# Fitting a minibinder to single-stranded DNA-binding protein

How can a helix grip a surface of strands and loops that mixes greasy side chains with exposed backbone? It must cover the nonpolar patches without stranding polar groups that need hydrogen bonds. That is the challenge for this 65-residue minibinder against single-stranded DNA-binding protein.

Target: MGTSVDWEGNLGSAPEFKEFANGNKDPRRLLRLNVYFDNSIPKADGSGFEDRGGFWANVEYWHRDAEHYANLFQKGMRVMIQGRAIIDNWTKDGKEFSALKVQASRVAILPHRVEAVQLAPSQSYNQPQSEQQHTDRNSTQNDAAPHFDEDIPV

Starting design: GFRAFMREMMGFFARNPDLSRDEFEEHLERFKKAALKNKRFSESQKIQVMVQLQRITPQYDRAHQ

The predicted pose of the binder on its target:
């Protein structure tokens, strides 16, 4: 079902994260990306690349860590998408619609526009705390769940 | 067959760069429907058609501001 693809492109917008109840199981978590998959060909004179016409497609990635991905991916980043391209069909108001969609099995940030990275701490937890003022430790602010757009794309 | 379909589709838009927006969208839908309903095309071939049709739209938009 579907055609396996390994496509590379740039994010056109901020990623979207959604979470859905799953009965008594852990919620299902979705990362949605809108990606421009370019068709860039090296210029003959070596001066760079020419886009010969790419295309937009929506990408869905169901993964337990989707929220983490949504916090890291940013508009304009270059990404690699591995997954299946499918034709998504639906009917609305008596009309038939079809669109290309990618069901990703893996998504990756490519570093083309990344200037710095910060890794999570390793297992060595030394806490050289210069202290003071640790008012931030506590916080408080866990009540600010944002409103999510609850529509699921078709 | 499929190669001839792709050649006709791509050639049609190349020969008709000045379509109105309504005409452009009508022909996009015409080619999409023809490909998706063709039982001789594989799913991979239908996806290639969809990819090419989605490439044509930004090209048209750039040419018509």
């Amino acid at each position: 079902m579907g055609t396996s693809v390994d496509w590379e492109g740039n994010l056109g917008s901020a990623p979207e994260f959604k979470e859905f109840a799953n009965g008594n199981k852990d919620p299902r978590r979705l990362l949605r990306l809108n990606v421009y998959f370019d068709n860039s060909i090296p210029k003959a004179d070596g001066s760079g690349f020419e886009d010969r016409g790419g295309f937009w497609a929506n990408v869905e990635y169901w993964h337990r860590d989707a929220e983490h991905y949504a916090n890291l991916f940013q508009k304009g980043m270059r990404v690699m998408i591995q997954g299946r391209a499918i034709i998504d069909n639906w009917t609305k108001d008596g009309k038939e619609f079809s669109a290309l969609k990618v069901q990703a099995s893996r998504v990756a940030i490519l570093p083309h526009r990344v200037e710095a990275v910060q890794l999570a701490p390793s297992q060595s937890y030394n806490q050289p705390q210069s202290e003071q003022q640790h008012t931030d430790r506590n916080s408080t602010q866990n009540d600010a769940a944002p409103h999510f757009d609850e529509d699921i794309p078709v | 067959g499929f190669r001839a379909f792709m050649r006709e589709m791509m050639g049609f838009f190349a020969r008709n760069p000045d379509l109105s927006r309504d005409e452009f969208e009508e022909h996009l839908e015409r080619f999409k429907k023809a490909a998706l309903k063709n039982k001789r095309f594989s799913e991979s071939q239908k996806i290639q058609v969809m990819v090419q049709l989605q490439r044509i739209t930004p090209q048209y938009d750039r040419a018509h501001q």

All structures and outcomes here are computed, with nothing measured in a lab. Substitutions are always in the binder, whose third helix supplies most of the starting interface. Each trial modifies the running best and is compared with it, and substitutions carry forward only where stated.

## Trial 1: Q54W/Q59Y

Problem: Gln54 hydrogen-bonds to the backbone of target Trp56 and Leu100, while Gln59 grazes target Arg52. What happens when both become aromatic?

Solution: The variant comes out behind in the prediction and has no reliable pose. Tryptophan may be unable to replace the amide's bonds, though Tyr59 could also contribute.

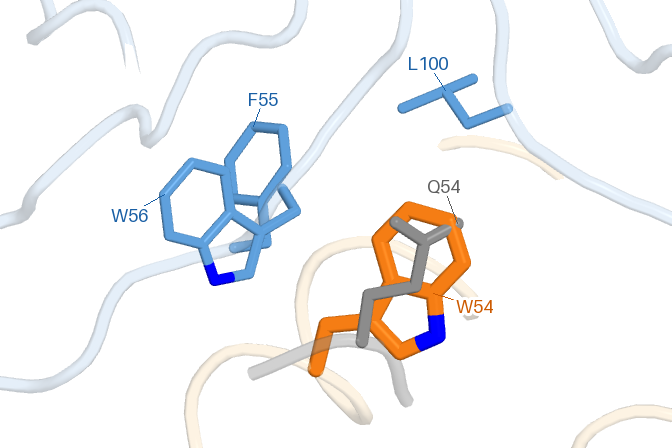
Q54W near target Phe55, Trp56 and Leu100, with the old side chain gray, the new one orange and target residues blue. Only one of the repeated predictions is pictured each time, with dashes for its possible hydrogen bonds; a bond that most other predictions lack is treated as absent in the text.

## Trial 2: K46Y/I47L

Problem: Lys46 brushes target Ile87, and Ile47 rests against target Ala85, Ile86, Ile87 and Leu100. How do tyrosine and leucine fare?

Solution: They underperform badly in silico, leaving the binder's placement uncertain. Shifted branching at 47 or a ring at 46 might spoil the fit.

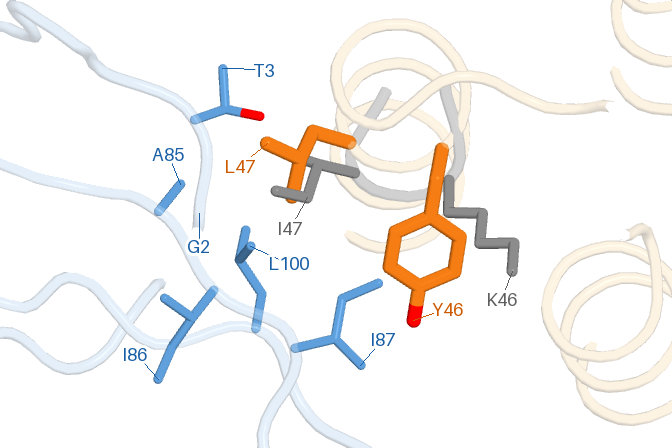
K46Y/I47L laid onto the earlier pose, near target Ala85, Ile86, Ile87 and Leu100.

## Trial 3: Q54N

Problem: Gln54 bonds to the backbone of target Trp56 and Leu100 and packs against Leu100. What does shortening it by one carbon do?

Solution: It is predicted to stabilize the complex greatly, giving a new running best. Asn54 keeps only the Trp56 bond. Contacts alone do not explain the gain, but a shorter amide may reach that backbone with less strain.

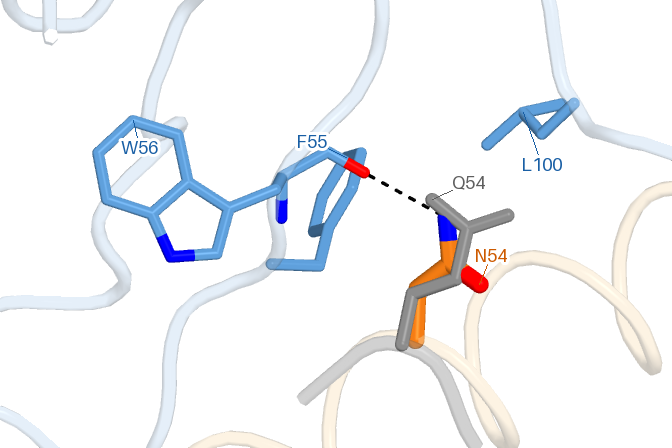
Q54N beside target Phe55, Trp56 and Leu100.

## Trial 4: M50L/R55K

Problem: Met50 touches target Ile87, Ala99 and Leu100, and Arg55 lies against target Gly53 and Phe55. What follows from leucine and lysine?

Solution: The pair comes out ahead in the prediction and joins the running best. The pose shifts: Leu50 covers Ile87 and Leu100, while Lys55 touches Phe55 and forms a salt bridge with target Asp51. Binder Met6, Lys46 and Ile47 gain packing on target Phe49, Ile87 and Ile86, respectively. Either substitution could be responsible.

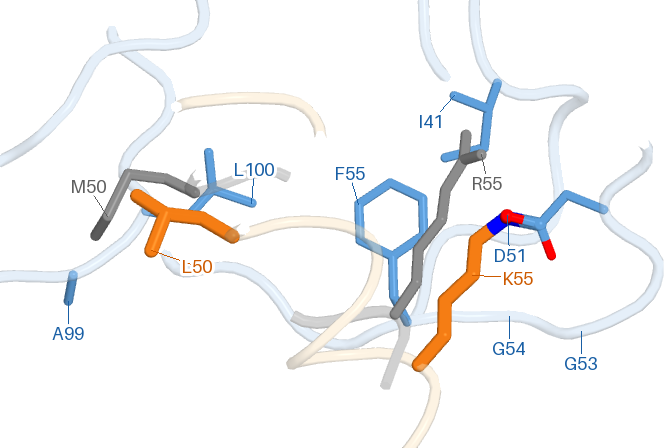
M50L/R55K with target Asp51, Phe55, Ala99 and Leu100.

## Trial 5: K55Y

Problem: Lys55 pairs with target Asp51 and leans on target Phe55. How does tyrosine compare?

Solution: It is predicted to be strongly deleterious. Tyr55 packs on target Gly53, Gly54 and Phe55, but the salt bridge disappears, as does binder Met6's contact with target Phe49. A flexible, charged chain seems to suit this loop better than a rigid ring.

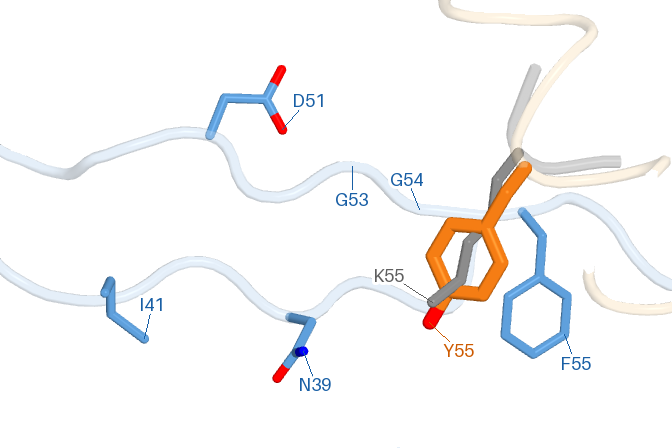
K55Y near target Asp51, Gly53, Gly54 and Phe55.

## Trial 6: K46H

Problem: Lys46 now packs against target Ile87. What is the effect of histidine?

Solution: This variant underperforms in silico. His46 still touches Ile87, and binder Ile47 gains target Leu100 while binder Met6 loses target Phe49. These exchanges offer no clear explanation.

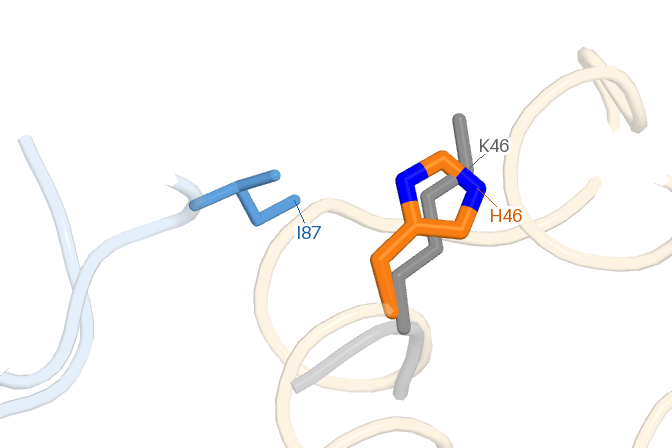
K46H beside target Ile87.

## Trial 7: R3F/V51A

Problem: Arg3 has no steady partner on the target, whereas Val51 nestles among target Trp7, Phe55 and Leu100. What do phenylalanine and alanine do?

Solution: They are predicted to destabilize the complex severely, and no dependable pose emerges. Trimming valine probably leaves a hydrophobic gap, although Phe3 cannot be excluded as a cause.

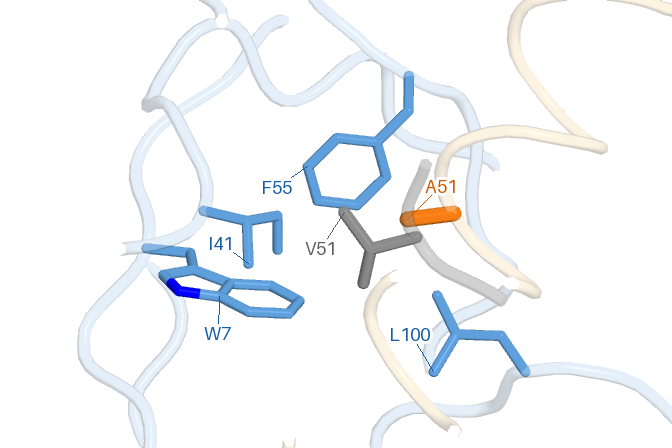
V51A among target Trp7, Phe55 and Leu100.

## Trial 8: Q48M/L50A

Problem: Gln48 skims target Phe49, and Leu50 covers target Ile87 and Leu100. How do methionine and alanine perform?

Solution: The prediction puts them far behind. Met48 finds no lasting contact, and Ala50 hardly reaches either of leucine's partners. Binder Met6 and Lys46 lose their packing, while Glu43 and Ile47 gain some. Lost nonpolar bulk at 50 is the likelier cause.

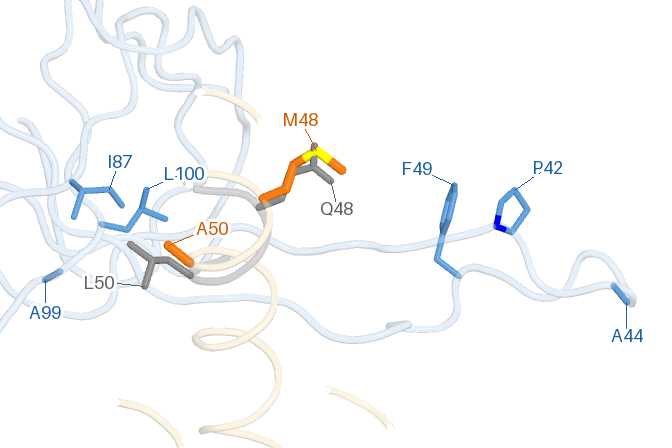
Q48M/L50A with target Phe49, Ile87 and Leu100.

## Trial 9: P58N

Problem: Pro58 makes only glancing contact with target Tyr36 and Gly54. What changes with asparagine?

Solution: The substitution is predicted to be beneficial and enters the running best. Asn58 hydrogen-bonds to Tyr36 and the Gly54 backbone, which probably explains the gain, and removing proline may also ease the helix. Binder Met6 loses target Phe49, so that contact appears dispensable.

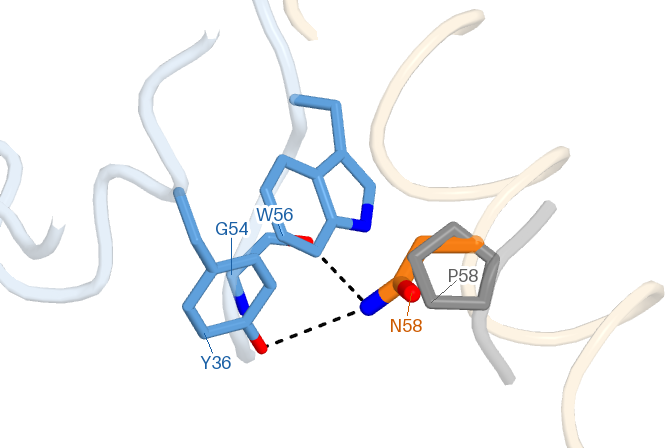
P58N near target Tyr36, Gly54 and Trp56.

## Trial 10: I47P/R62Y

Problem: Ile47 packs on target Gly2, Ala85, Ile86 and Ile87, while Arg62 just reaches target Tyr36. What do proline and tyrosine bring?

Solution: A large drop in silico follows, with no trustworthy pose. Proline probably distorts the helix and sacrifices packing, though Tyr62's share is unknown.

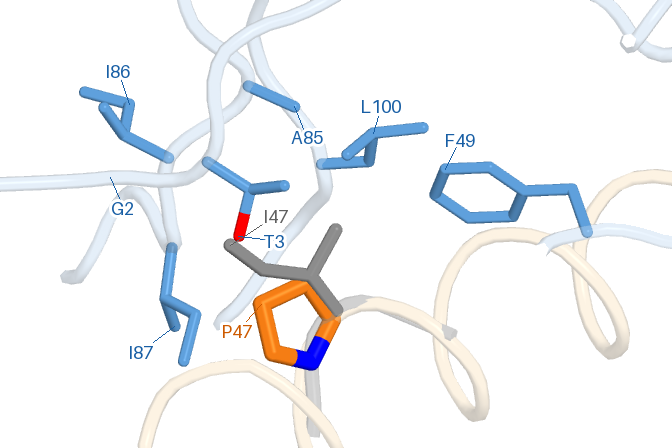
I47P laid onto the earlier pose, near target Gly2, Ala85, Ile86 and Ile87.

## Trial 11: Q48E/L50I

Problem: Gln48 has no persistent target contact, and Leu50 sits on target Ile87 and Leu100. How do glutamate and isoleucine compare?

Solution: They come out far behind in the prediction. Ile50 keeps both partners and Glu48 has none, so the contacts do not account for it. Branching next to the helix backbone or the added charge might be at fault.

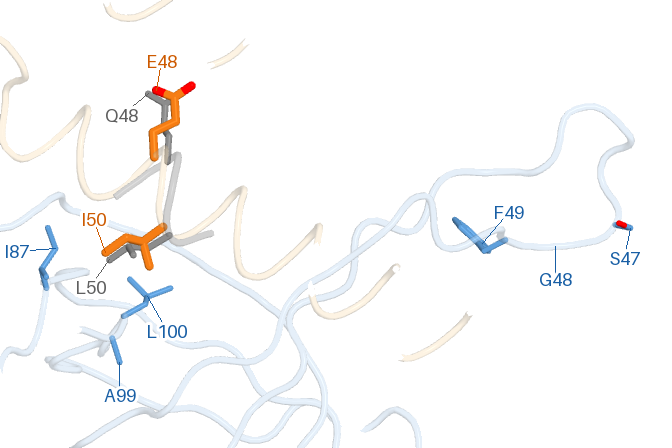
Q48E/L50I with target Phe49, Ile87 and Leu100.

## Trial 12: L36Y

Problem: Leu36, on the binder's second helix, touches target Ile87. What does tyrosine do here?

Solution: It is predicted to destabilize the complex. Tyr36 of the binder packs on target Asn89 instead, apparently trading a good nonpolar match for a poorer one.

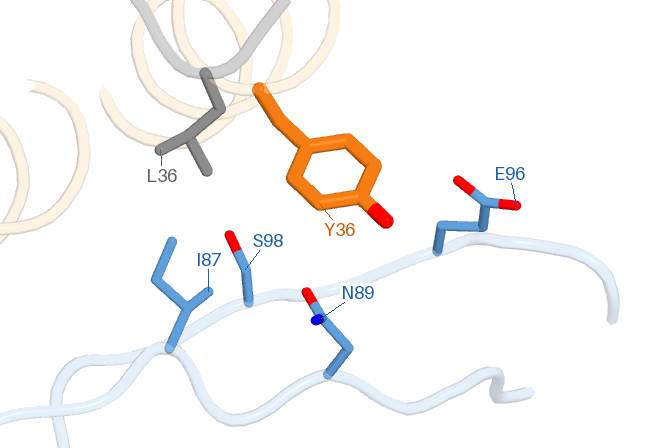
L36Y near target Ile87 and Asn89.

## Trial 13: N54V

Problem: Asn54 packs on target Phe55 and bonds to the backbone of target Trp56. How does valine, of similar size, fare?

Solution: Valine underperforms sharply in silico. It retains Phe55 but cannot make the hydrogen bond, and binder Asn58 loses its bond to target Tyr36. Together with the glutamine comparison, this suggests the position needs both shortness and polarity.

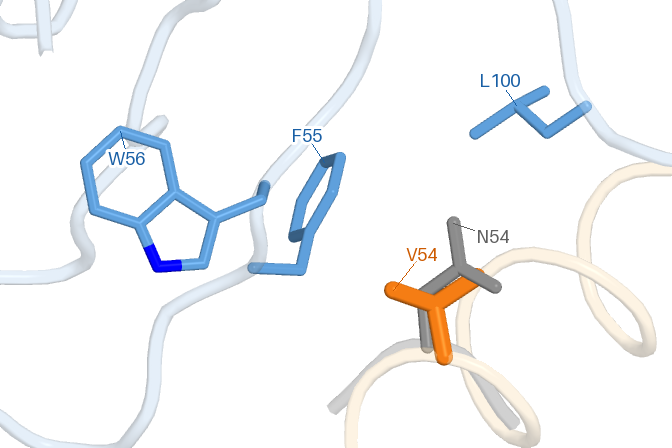
N54V beside target Phe55, Trp56 and Leu100.

## Trial 14: K46R/I47F

Problem: Lys46 contacts target Ile87, and Ile47 fits against target Gly2 and Ala85 through Ile87. What happens when both grow larger?

Solution: The pair is predicted to be highly deleterious, and the pose becomes uncertain. Phenylalanine may crowd the strand, but arginine's effect is not separated.

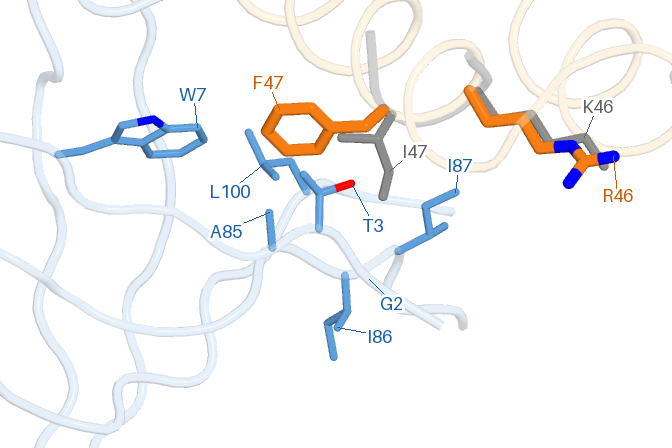
K46R/I47F near target Gly2, Ala85, Ile86 and Ile87.

## Trial 15: K55R/N58I

Problem: Lys55 now packs only on target Phe55, while Asn58 bonds to target Tyr36 and Gly54. What comes of arginine and isoleucine?

Solution: The variant falls far behind in the prediction. Arg55 keeps Phe55, Ile58 packs on target Tyr36 and Trp56, and binder Ile47 loses target Gly2. The forfeited hydrogen bonds at 58 are a plausible cause, though both substitutions may matter.

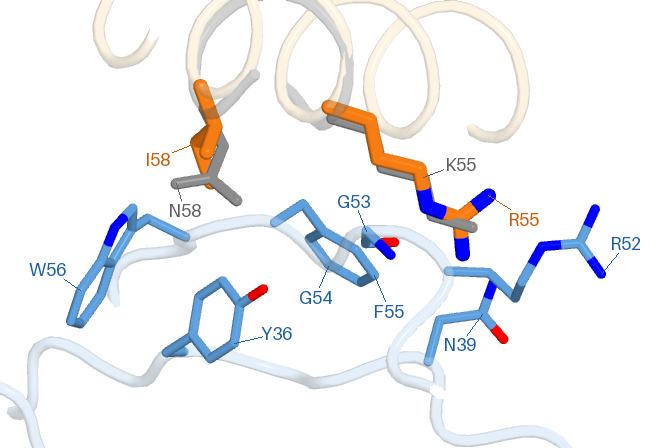
K55R/N58I with target Tyr36, Gly54, Phe55 and Trp56.

## Trial 16: S44T

Problem: Ser44 lightly touches target Thr3. What does threonine change?

Solution: It is predicted to be roughly neutral and is not kept. Thr44 hydrogen-bonds to Thr3, but a bond at the rim may merely replace one with water.

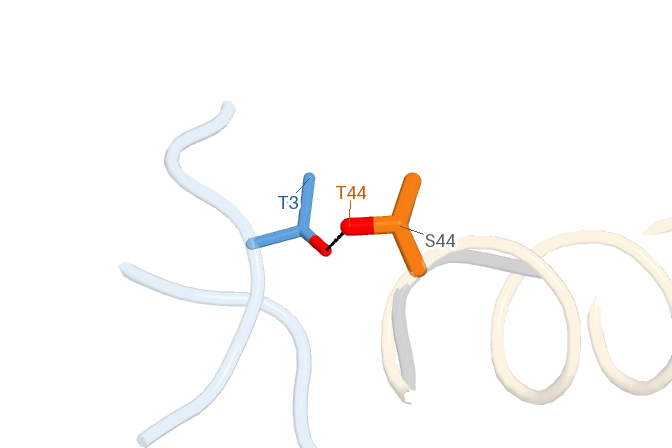
S44T beside target Thr3.

## What this target wants

The overall best carries M50L/Q54N/R55K/P58N. It comes out far ahead of the start in the prediction, with a confidently modelled interface.

Final design: GFRAFMREMMGFFARNPDLSRDEFEEHLERFKKAALKNKRFSESQKIQVLVQLNKITNQYDRAHQ

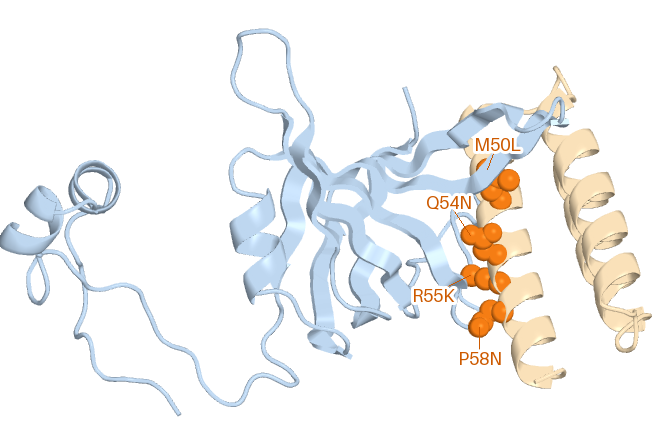
The final complex, with the target pale blue, the binder pale orange and side chains that differ from the start as orange spheres.

The predictions favor an aliphatic core on the binder: Leu36, Ile47 and Leu50 around target Ile87, and Val51 against target Trp7, Phe55 and Leu100. Beside it they favor short amides, with Asn54 bonding to the target's Trp56 backbone and Asn58 to its Tyr36 and Gly54. Flexible lysines suit binder positions 46 and 55, lying on target Ile87 and Phe55, and the Asp51 salt bridge is absent from the final model. Binder Lys32 and Glu43 bond to the backbone of target Ser98 and Gly2, but neither is varied.

The predictions disfavor the rings tried at binder positions 36, 46 and 55, and replacing either asparagine with a nonpolar residue. They also argue against reshaping Ile47, Leu50 or Val51. The evidence for those three, and for replacing Asn58, comes only from paired substitutions.